Designing a minibinder against a CCE_0567 family metalloprotein

The target is a CCE_0567 family metalloprotein from Gammaproteobacteria, possibly one domain of a longer protein. The binder is an 80-residue minibinder. All structures and binding effects described here come from computation, and none has been observed in an experiment.

Target sequence: MMTAAELEALRKEVKRAKRMASERAGELHDPLEQCLPKAYEDIPLIAHACYQACQNWAILNAELAALENSQV

Starting design: GPKEEEEEEEEEEEEVQKRLKAALEGFKKQIKNLKELIKILEKMLKKGEGDPEEVEEPLKLVKKILKYYEKAFEILKKMV

The two are predicted to dock like this:
Amino acid sequence: MMTAAELEALRKEVKRAKRMASERAGELHDPLEQCLPKAYEDIPLIAHACYQACQNWAILNAELAALENSQV
Amino acid sequence: GPKEEEEEEEEEEEEVQKRLKAALEGFKKQIKNLKELIKILEKMLKKGEGDPEEVEEPLKLVKKILKYYEKAFEILKKMV
Repeated sequence: MMTAAELEALRKEVKRAKRMASERAGELHDPLEQCLPKAYEDIPLIAHACYQACQNWAILNAELAALENSQV
Repeated sequence: GPKEEEEEEEEEEEEVQKRLKAALEGFKKQIKNLKELIKILEKMLKKGEGDPEEVEEPLKLVKKILKYYEKAFEILKKMV
């Protein structure tokens, strides 16, 4: 059972997770400015971090959606 | 005050959306390129071209990178 304040905090967490996922995705898609790997070993680590950030958003967003839909 | 904070949050959200859309387009291109590179490396192994160990290690690396690109791509589509 979530209070209104707890629900709003979750919404902010979802927004933050989305922003972090966007930053990690930028590191992969813009190799000239943001995703210039210094060693080949960095590329899989950056890609894994991007996936983890996306997954964190997906988990939080699904929790938020379930709570908002249960308002019936 | 509260109005300036709301405008700043809206601008941040718009910048995040712009970055995500650009990333989706870039991911499409990178996934295509990674898949093509995998085809090239697999043909080299099948034909016995080059030192197998020098081909197999890049192939493993590229496949790992592609896996995370594809998994992230599917989630990113939901953010936009």

The starting design places two long helices against helical parts of the target. Helix 1 of the binder begins the interface with charge: its E12 and E13 form salt bridges with the target's R19 and K15. Further along, V16 and L20 rest against target K18, the binder's R19 hydrogen-bonds to target S22, and F27 reaches a greasier area made by A25, L28, H29 and C50. Helix 2 supplies most of the remaining contact. L61 and I65 meet target P44, Y68 lies against A47, H48 and Y51, and I75, L76 and M79 cover ground around C54 and W57. Y69 also hydrogen-bonds to the backbone of target L28.

Each step below tries one or more mutations on the template, meaning the most favored design so far. The template changes only when the prediction improves. Before reading each answer, try to guess it from the chemistry.

What happens when a polar residue in helix 1 becomes a positively charged one, N33→R? The modelled interface improves, and R33 enters the template. The contacts don't explain why. Neither N33 nor R33 holds a steady contact with the target, and the one recorded change elsewhere is a loss, with F27 no longer touching target C50. The gain is best taken as a prediction without a visible cause.

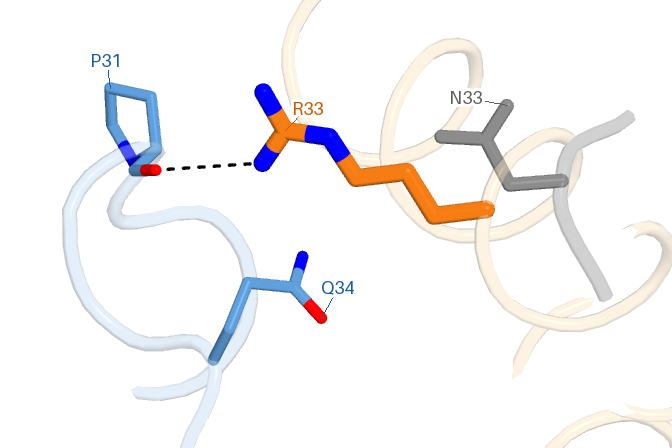
Close-up of N33→R, with the old side chain in gray, the new one in orange and the target's P31 and Q34 in blue. Here and below, any dashes link polar atoms that lie close in one sampled model; only those that persist from model to model count as bonds in the text.

On helix 2, L61 sits against the target's Y40 and P44. Does it matter if the same greasy bulk is branched differently, as in L61→I? The calculation sees essentially no difference, so the template keeps L61. I61 touches the same two target residues, Y40 and P44. Leucine and isoleucine are equally greasy and alike in size, which probably explains why this spot accepts either.

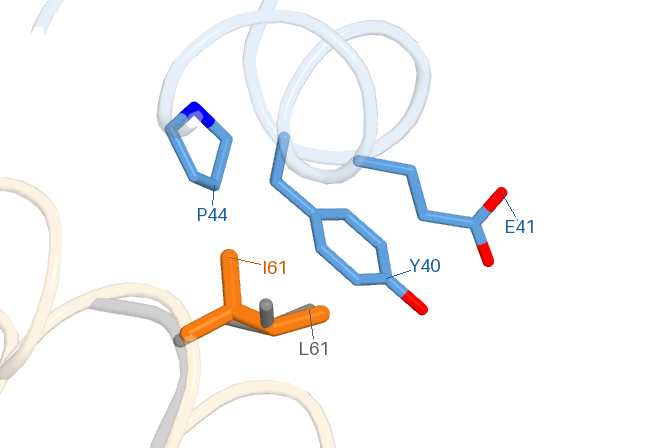
Close-up of L61→I, with the target's Y40, E41 and P44.

Can a much larger aromatic side chain find something to hold near the end of helix 1, through L37→W? The predicted effect is neutral, and L37 stays. Leucine has no steady contact with the target here, and tryptophan doesn't gain one. Extra aromatic surface presumably helps only where the target is close enough to meet it.

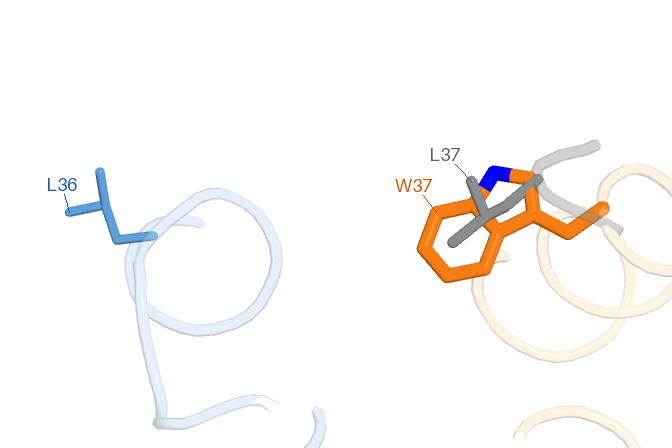
Close-up of L37→W, with the target's L36.

L20, in the middle of helix 1, rests on the target's K18 and S22. With a lysine so near, would an acid do better, as in L20→E? This mutation is predicted to destabilize the complex strongly, and the template is unchanged. The model no longer settles on a trustworthy arrangement, so no new contacts can be read for E20. A likely reason is that a charged side chain suits this position poorly, even with target K18 nearby.

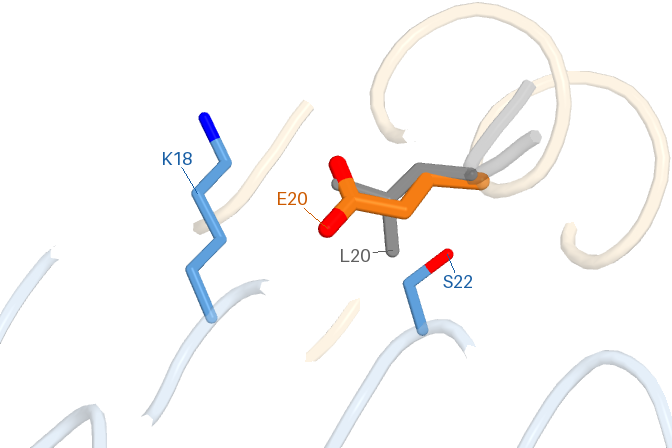
Close-up of L20→E, with the target's K18 and S22.

Two polar positions in helix 1 change next: E12→D, which keeps the negative charge on a shorter side chain, and R19→Q, which removes a positive charge. How much does the binder rely on them? Very little, by this calculation: the pair is expected to bind about as well as the template, which stays as it was. E12 had only a light touch on the target's R19, and D12 has no steady contact. The binder's Q19 keeps the hydrogen bond to target S22 but gives up the arginine's packing against S22 and E23. The retained hydrogen bond may be part of why so little changes.

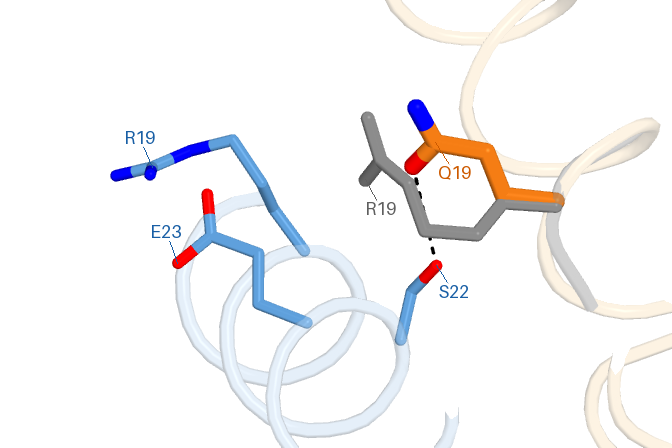
Close-up of the binder's R19→Q, with the target's R19, S22 and E23.

What if L61→I returns, now together with Q17→D, which puts an acid near the target's K18? The prediction again comes out level with the template, and neither mutation is kept. D17 does form a salt bridge with K18, where Q17 had only brushed against it. I61 still touches target Y40 but no longer P44. Since L61→I alone was also neutral on this same template, the new salt bridge seems to add little that the calculation rewards.

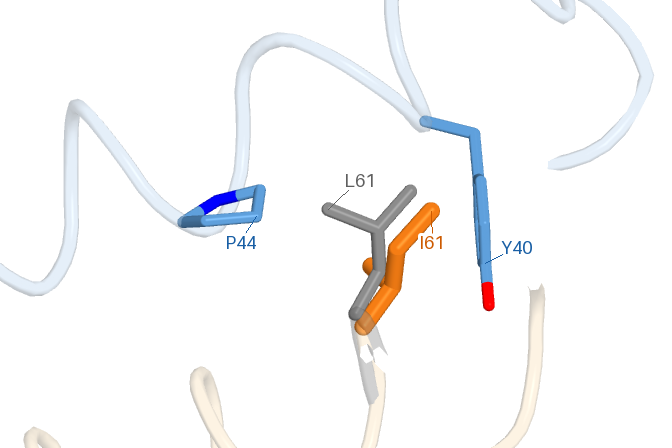
Close-up of L61→I, from the step that pairs it with Q17→D, with the target's Y40 and P44.

The next pair is E5→F, near the start of helix 1, and L76→D, on helix 2 where leucine meets the target's A25 and C54. Does a new greasy residue at one place make up for a new charge at another? The modelled interface deteriorates, and the template stands. F5 finds no steady contact, just as E5 had none, while D76 loses both A25 and C54. The binder's R19 and A72 also lose some packing. The probable cause is the charged aspartate replacing a greasy leucine, though the two mutations were not tested apart.

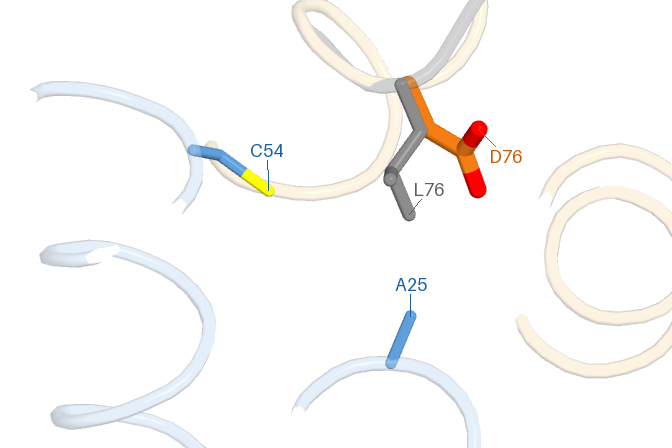
Close-up of L76→D, with the target's A25 and C54.

Now take E57→K, which reverses a charge at the start of helix 2, with A72→I, which enlarges a small side chain beside the target's Y51. Is there room for the extra bulk? The pair is favored by the calculation, and both K57 and I72 join the template. K57 has no steady contact, as was true of E57. I72 reaches target A47 and C50 as well as Y51, and Y68 now hydrogen-bonds to H48. The larger greasy contact at 72 is a reasonable explanation, but the step doesn't separate it from the charge change at 57.

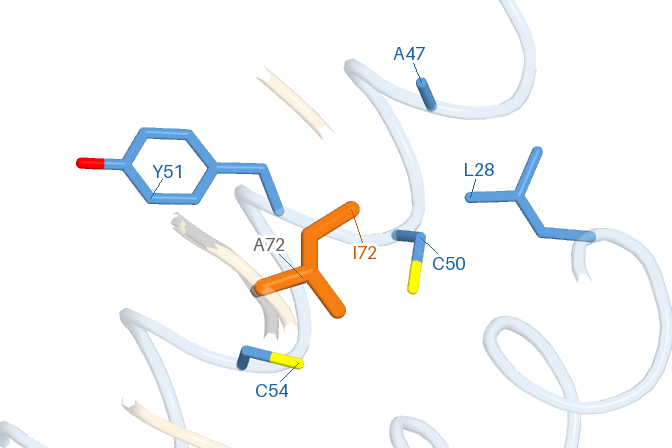
Close-up of A72→I, with the target's L28, A47, C50, Y51 and C54.

E13 forms a salt bridge with the target's K15. What follows from E13→R, combined with K71→P on helix 2? This pair is expected to be a much weaker binder, and the template doesn't change. R13 places a positive charge close to the positive K15, so an attraction gives way to a likely repulsion. P71 still touches target Y51, as K71 did, but proline tends to disturb helices and may share the blame. The step can't divide the damage between the two.

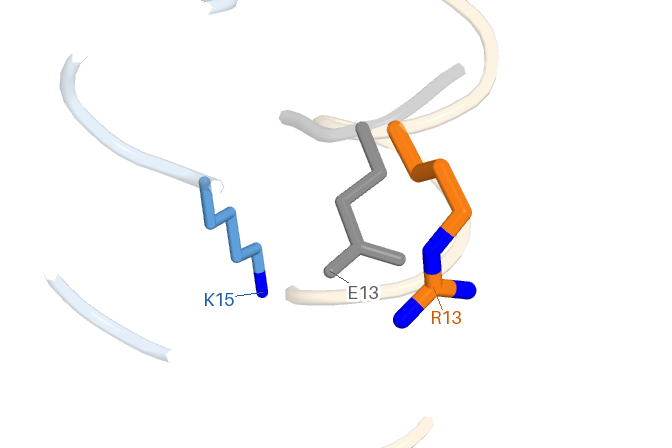
Close-up of E13→R, with the target's K15.

Can aromatic contact be moved from one helix to the other, by adding a ring with E9→Y and removing one with Y68→A? The predicted effect is negative, and the template keeps E9 and Y68. Y9 does gain contact with the target's K15. A68, however, has only a faint touch on A47, where Y68 had covered A47, H48 and Y51 and hydrogen-bonded to H48. Losing that large side chain probably outweighs the gain at position 9, although the pair was tested only together.

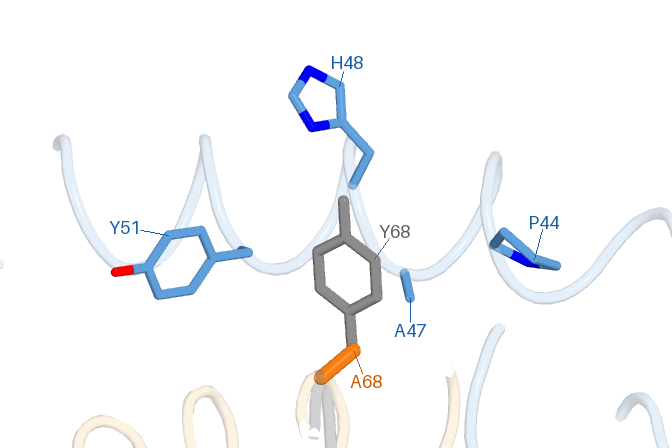
Close-up of Y68→A, with the target's P44, A47, H48 and Y51.

Position 20 comes up again, this time with a neutral polar residue: L20→Q, alongside G26→Q further along helix 1. Does removing the charge make a polar side chain acceptable? The calculation strongly disfavors the pair, and the template is kept. Q20 hydrogen-bonds to the backbone of target K18 and still touches S22, and Q26 packs against H29. Yet E12 loses its salt bridge with the target's R19, and the binder's R19 loses S22. With L20→E also failing badly in prediction, the likely lesson is that position 20 needs a greasy side chain, though G26→Q may contribute here.

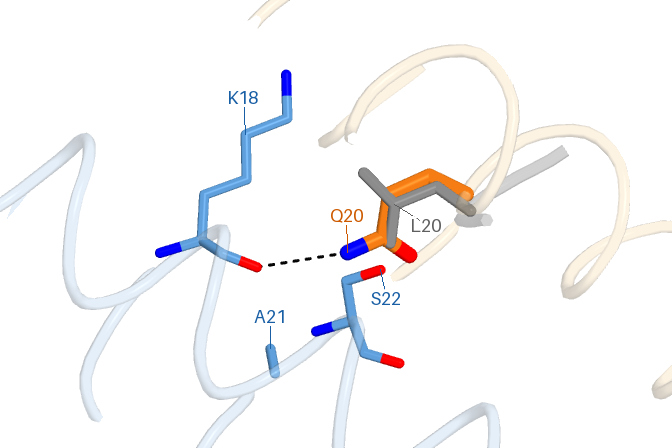
Close-up of L20→Q, with the target's K18, A21 and S22.

How exact must the fit be at E12, which pairs with the target's R19, and at I65, which meets Y40, I43 and P44? The test is E12→N with I65→L. The pair is predicted to destabilize the complex, so both original residues remain. N12 has no steady contact, and L65 keeps I43 and P44 but loses Y40. Asparagine has no charge to offer R19, which may matter, but the change at 65 could be equally responsible.

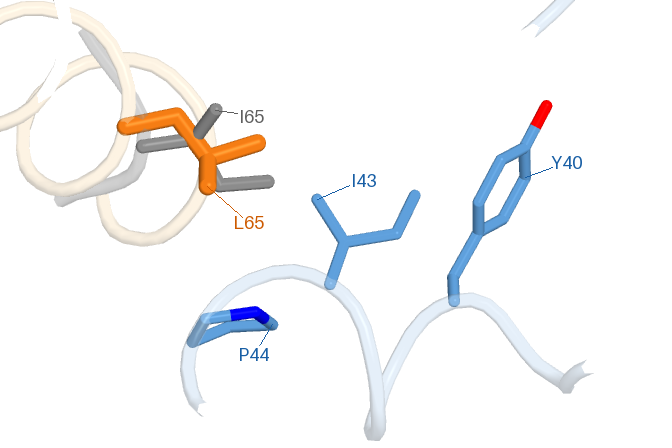
Close-up of I65→L, with the target's Y40, I43 and P44.

A23 is a small residue that lightly touches the target's A25 and H29. What does a bulky ring do there, through A23→Y, when R33→N also restores the starting residue at 33? The modelled interface deteriorates, and the template keeps A23 and R33. Y23 makes more contact, with A25, G26 and H29, but the binder's R19 loses S22, and Y69 loses its hydrogen bond to the backbone of L28. Undoing the earlier favorable change at 33 could account for some of the decline, so the tyrosine can't be blamed alone.

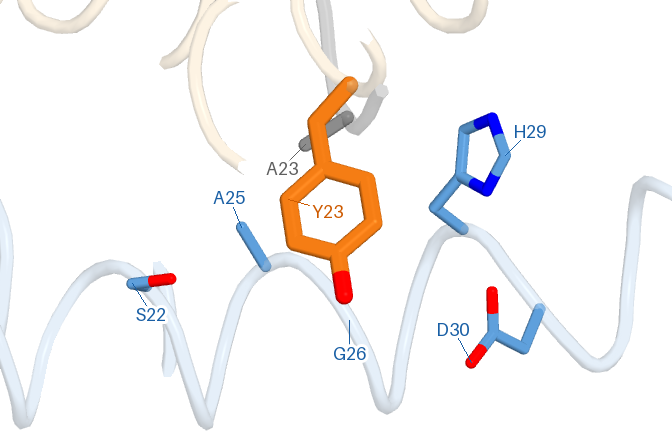
Close-up of A23→Y, with the target's S22, A25, G26, H29 and D30.

Next come L37→E, which trades a greasy residue for an acid, and Y69→V, which removes a ring and its hydrogen bond to the backbone of target L28. Can the interface spare them? It can, by this prediction: the pair is expected to be a stronger binder, and E37 and V69 enter the template. Read locally, the contacts suggest the opposite. E37 has no steady contact, and V69 has only a slight one with L32. Elsewhere, Q17 gains a hydrogen bond to K18 and F27 reaches L32, but whether these produce the improvement is unclear.

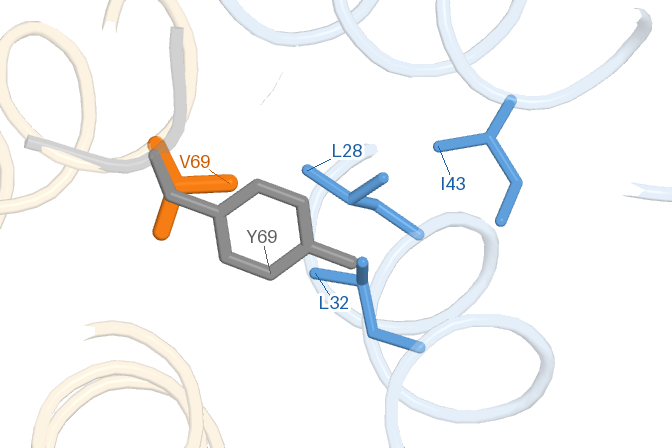
Close-up of Y69→V, with the target's L28, L32 and I43.

Positions 68 and 72 lie close together on helix 2, both against the target's A47 and Y51. Could the aromatic ring simply change places, with Y68→V and I72→F? The calculation disfavors the exchange, and the template holds on to Y68 and I72. F72 reaches further than I72, adding L28 and C54 to A47, C50 and Y51. V68 keeps only A47, losing H48 with its hydrogen bond and Y51. The smaller, nonpolar valine probably can't replace what tyrosine does at 68, though the phenylalanine at 72 may also play a part.

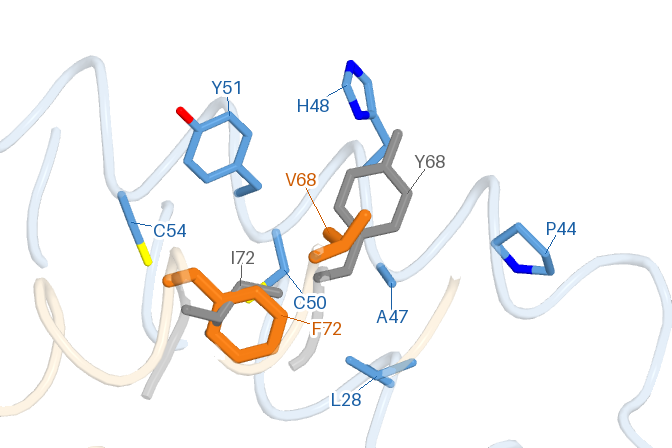
Close-up of I72→F and Y68→V, with the target's L28, P44, A47, H48, C50, Y51 and C54.

V16 touches the target's K18 and R19. Is its greasy character needed, or will V16→T, similar in size but more polar, serve as well? The predicted strength is practically the same, and V16 remains. T16 keeps K18 but loses R19, and two contacts elsewhere disappear: the hydrogen bond from Q17 to K18 and the touch of I75 on Q55. The similar size of the two side chains may explain why the change is tolerated.

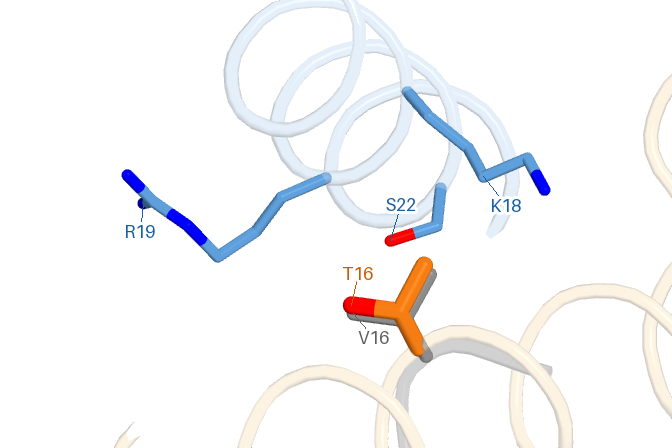
Close-up of V16→T, with the target's K18, R19 and S22.

The most favored design overall is therefore the template carrying R33, E37, K57, V69 and I72. It is predicted to be a far stronger binder than the starting design, with a confidently modelled interface.

Final design: GPKEEEEEEEEEEEEVQKRLKAALEGFKKQIKRLKEEIKILEKMLKKGEGDPEEVEKPLKLVKKILKYVEKIFEILKKMV

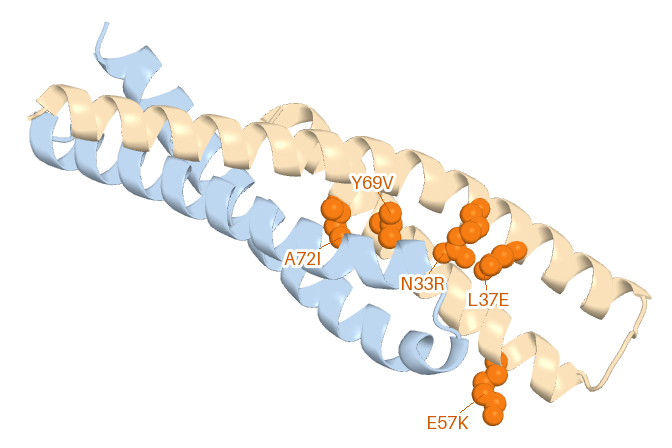
The whole final complex, with the target in pale blue, the binder in pale orange and the side chains that differ from the start shown as orange spheres.

What does this target want from a binder? On helix 1, the predictions favor a greasy residue at 20, beside target K18 and S22: glutamate alone and glutamine in a pair both do great harm. At 13, they favor an acid facing K15 and warn against a positive charge, although the arginine was tried only alongside a proline. Position 12 tolerates aspartate in place of glutamate, while asparagine appeared only in an unfavorable pair. Position 16 accepts valine or threonine, and 19 seems to accept arginine or glutamine. Position 23 is best left small for now, since tyrosine came with a loss that isn't fully assigned.

On helix 2, the predictions favor tyrosine at 68, against A47, H48 and Y51; alanine and valine both appeared in weaker pairs. They favor a greasy side chain at 76, near C54, and isoleucine at 72, which reaches A47, C50 and Y51. Position 61 takes leucine or isoleucine against Y40, while isoleucine at 65 is the safer choice beside I43. I75 and M79, around C54 and W57, were never varied, so their importance is suggested only by their contacts.

Some favorable changes lie outside the clear contacts. Arginine at 33 helps on its own in prediction, and the final model shows it hydrogen-bonding to the backbone of L32. Lysine at 57, glutamate at 37 and valine at 69 each arrived in a favorable pair, so their separate worth is unknown. The broad advice the predictions favor is to keep greasy and aromatic residues where the target offers matching surface, to place acids opposite its lysines at the edge, and to avoid putting charge into the greasy contacts. An added contact, even a salt bridge, is no guarantee of a better prediction.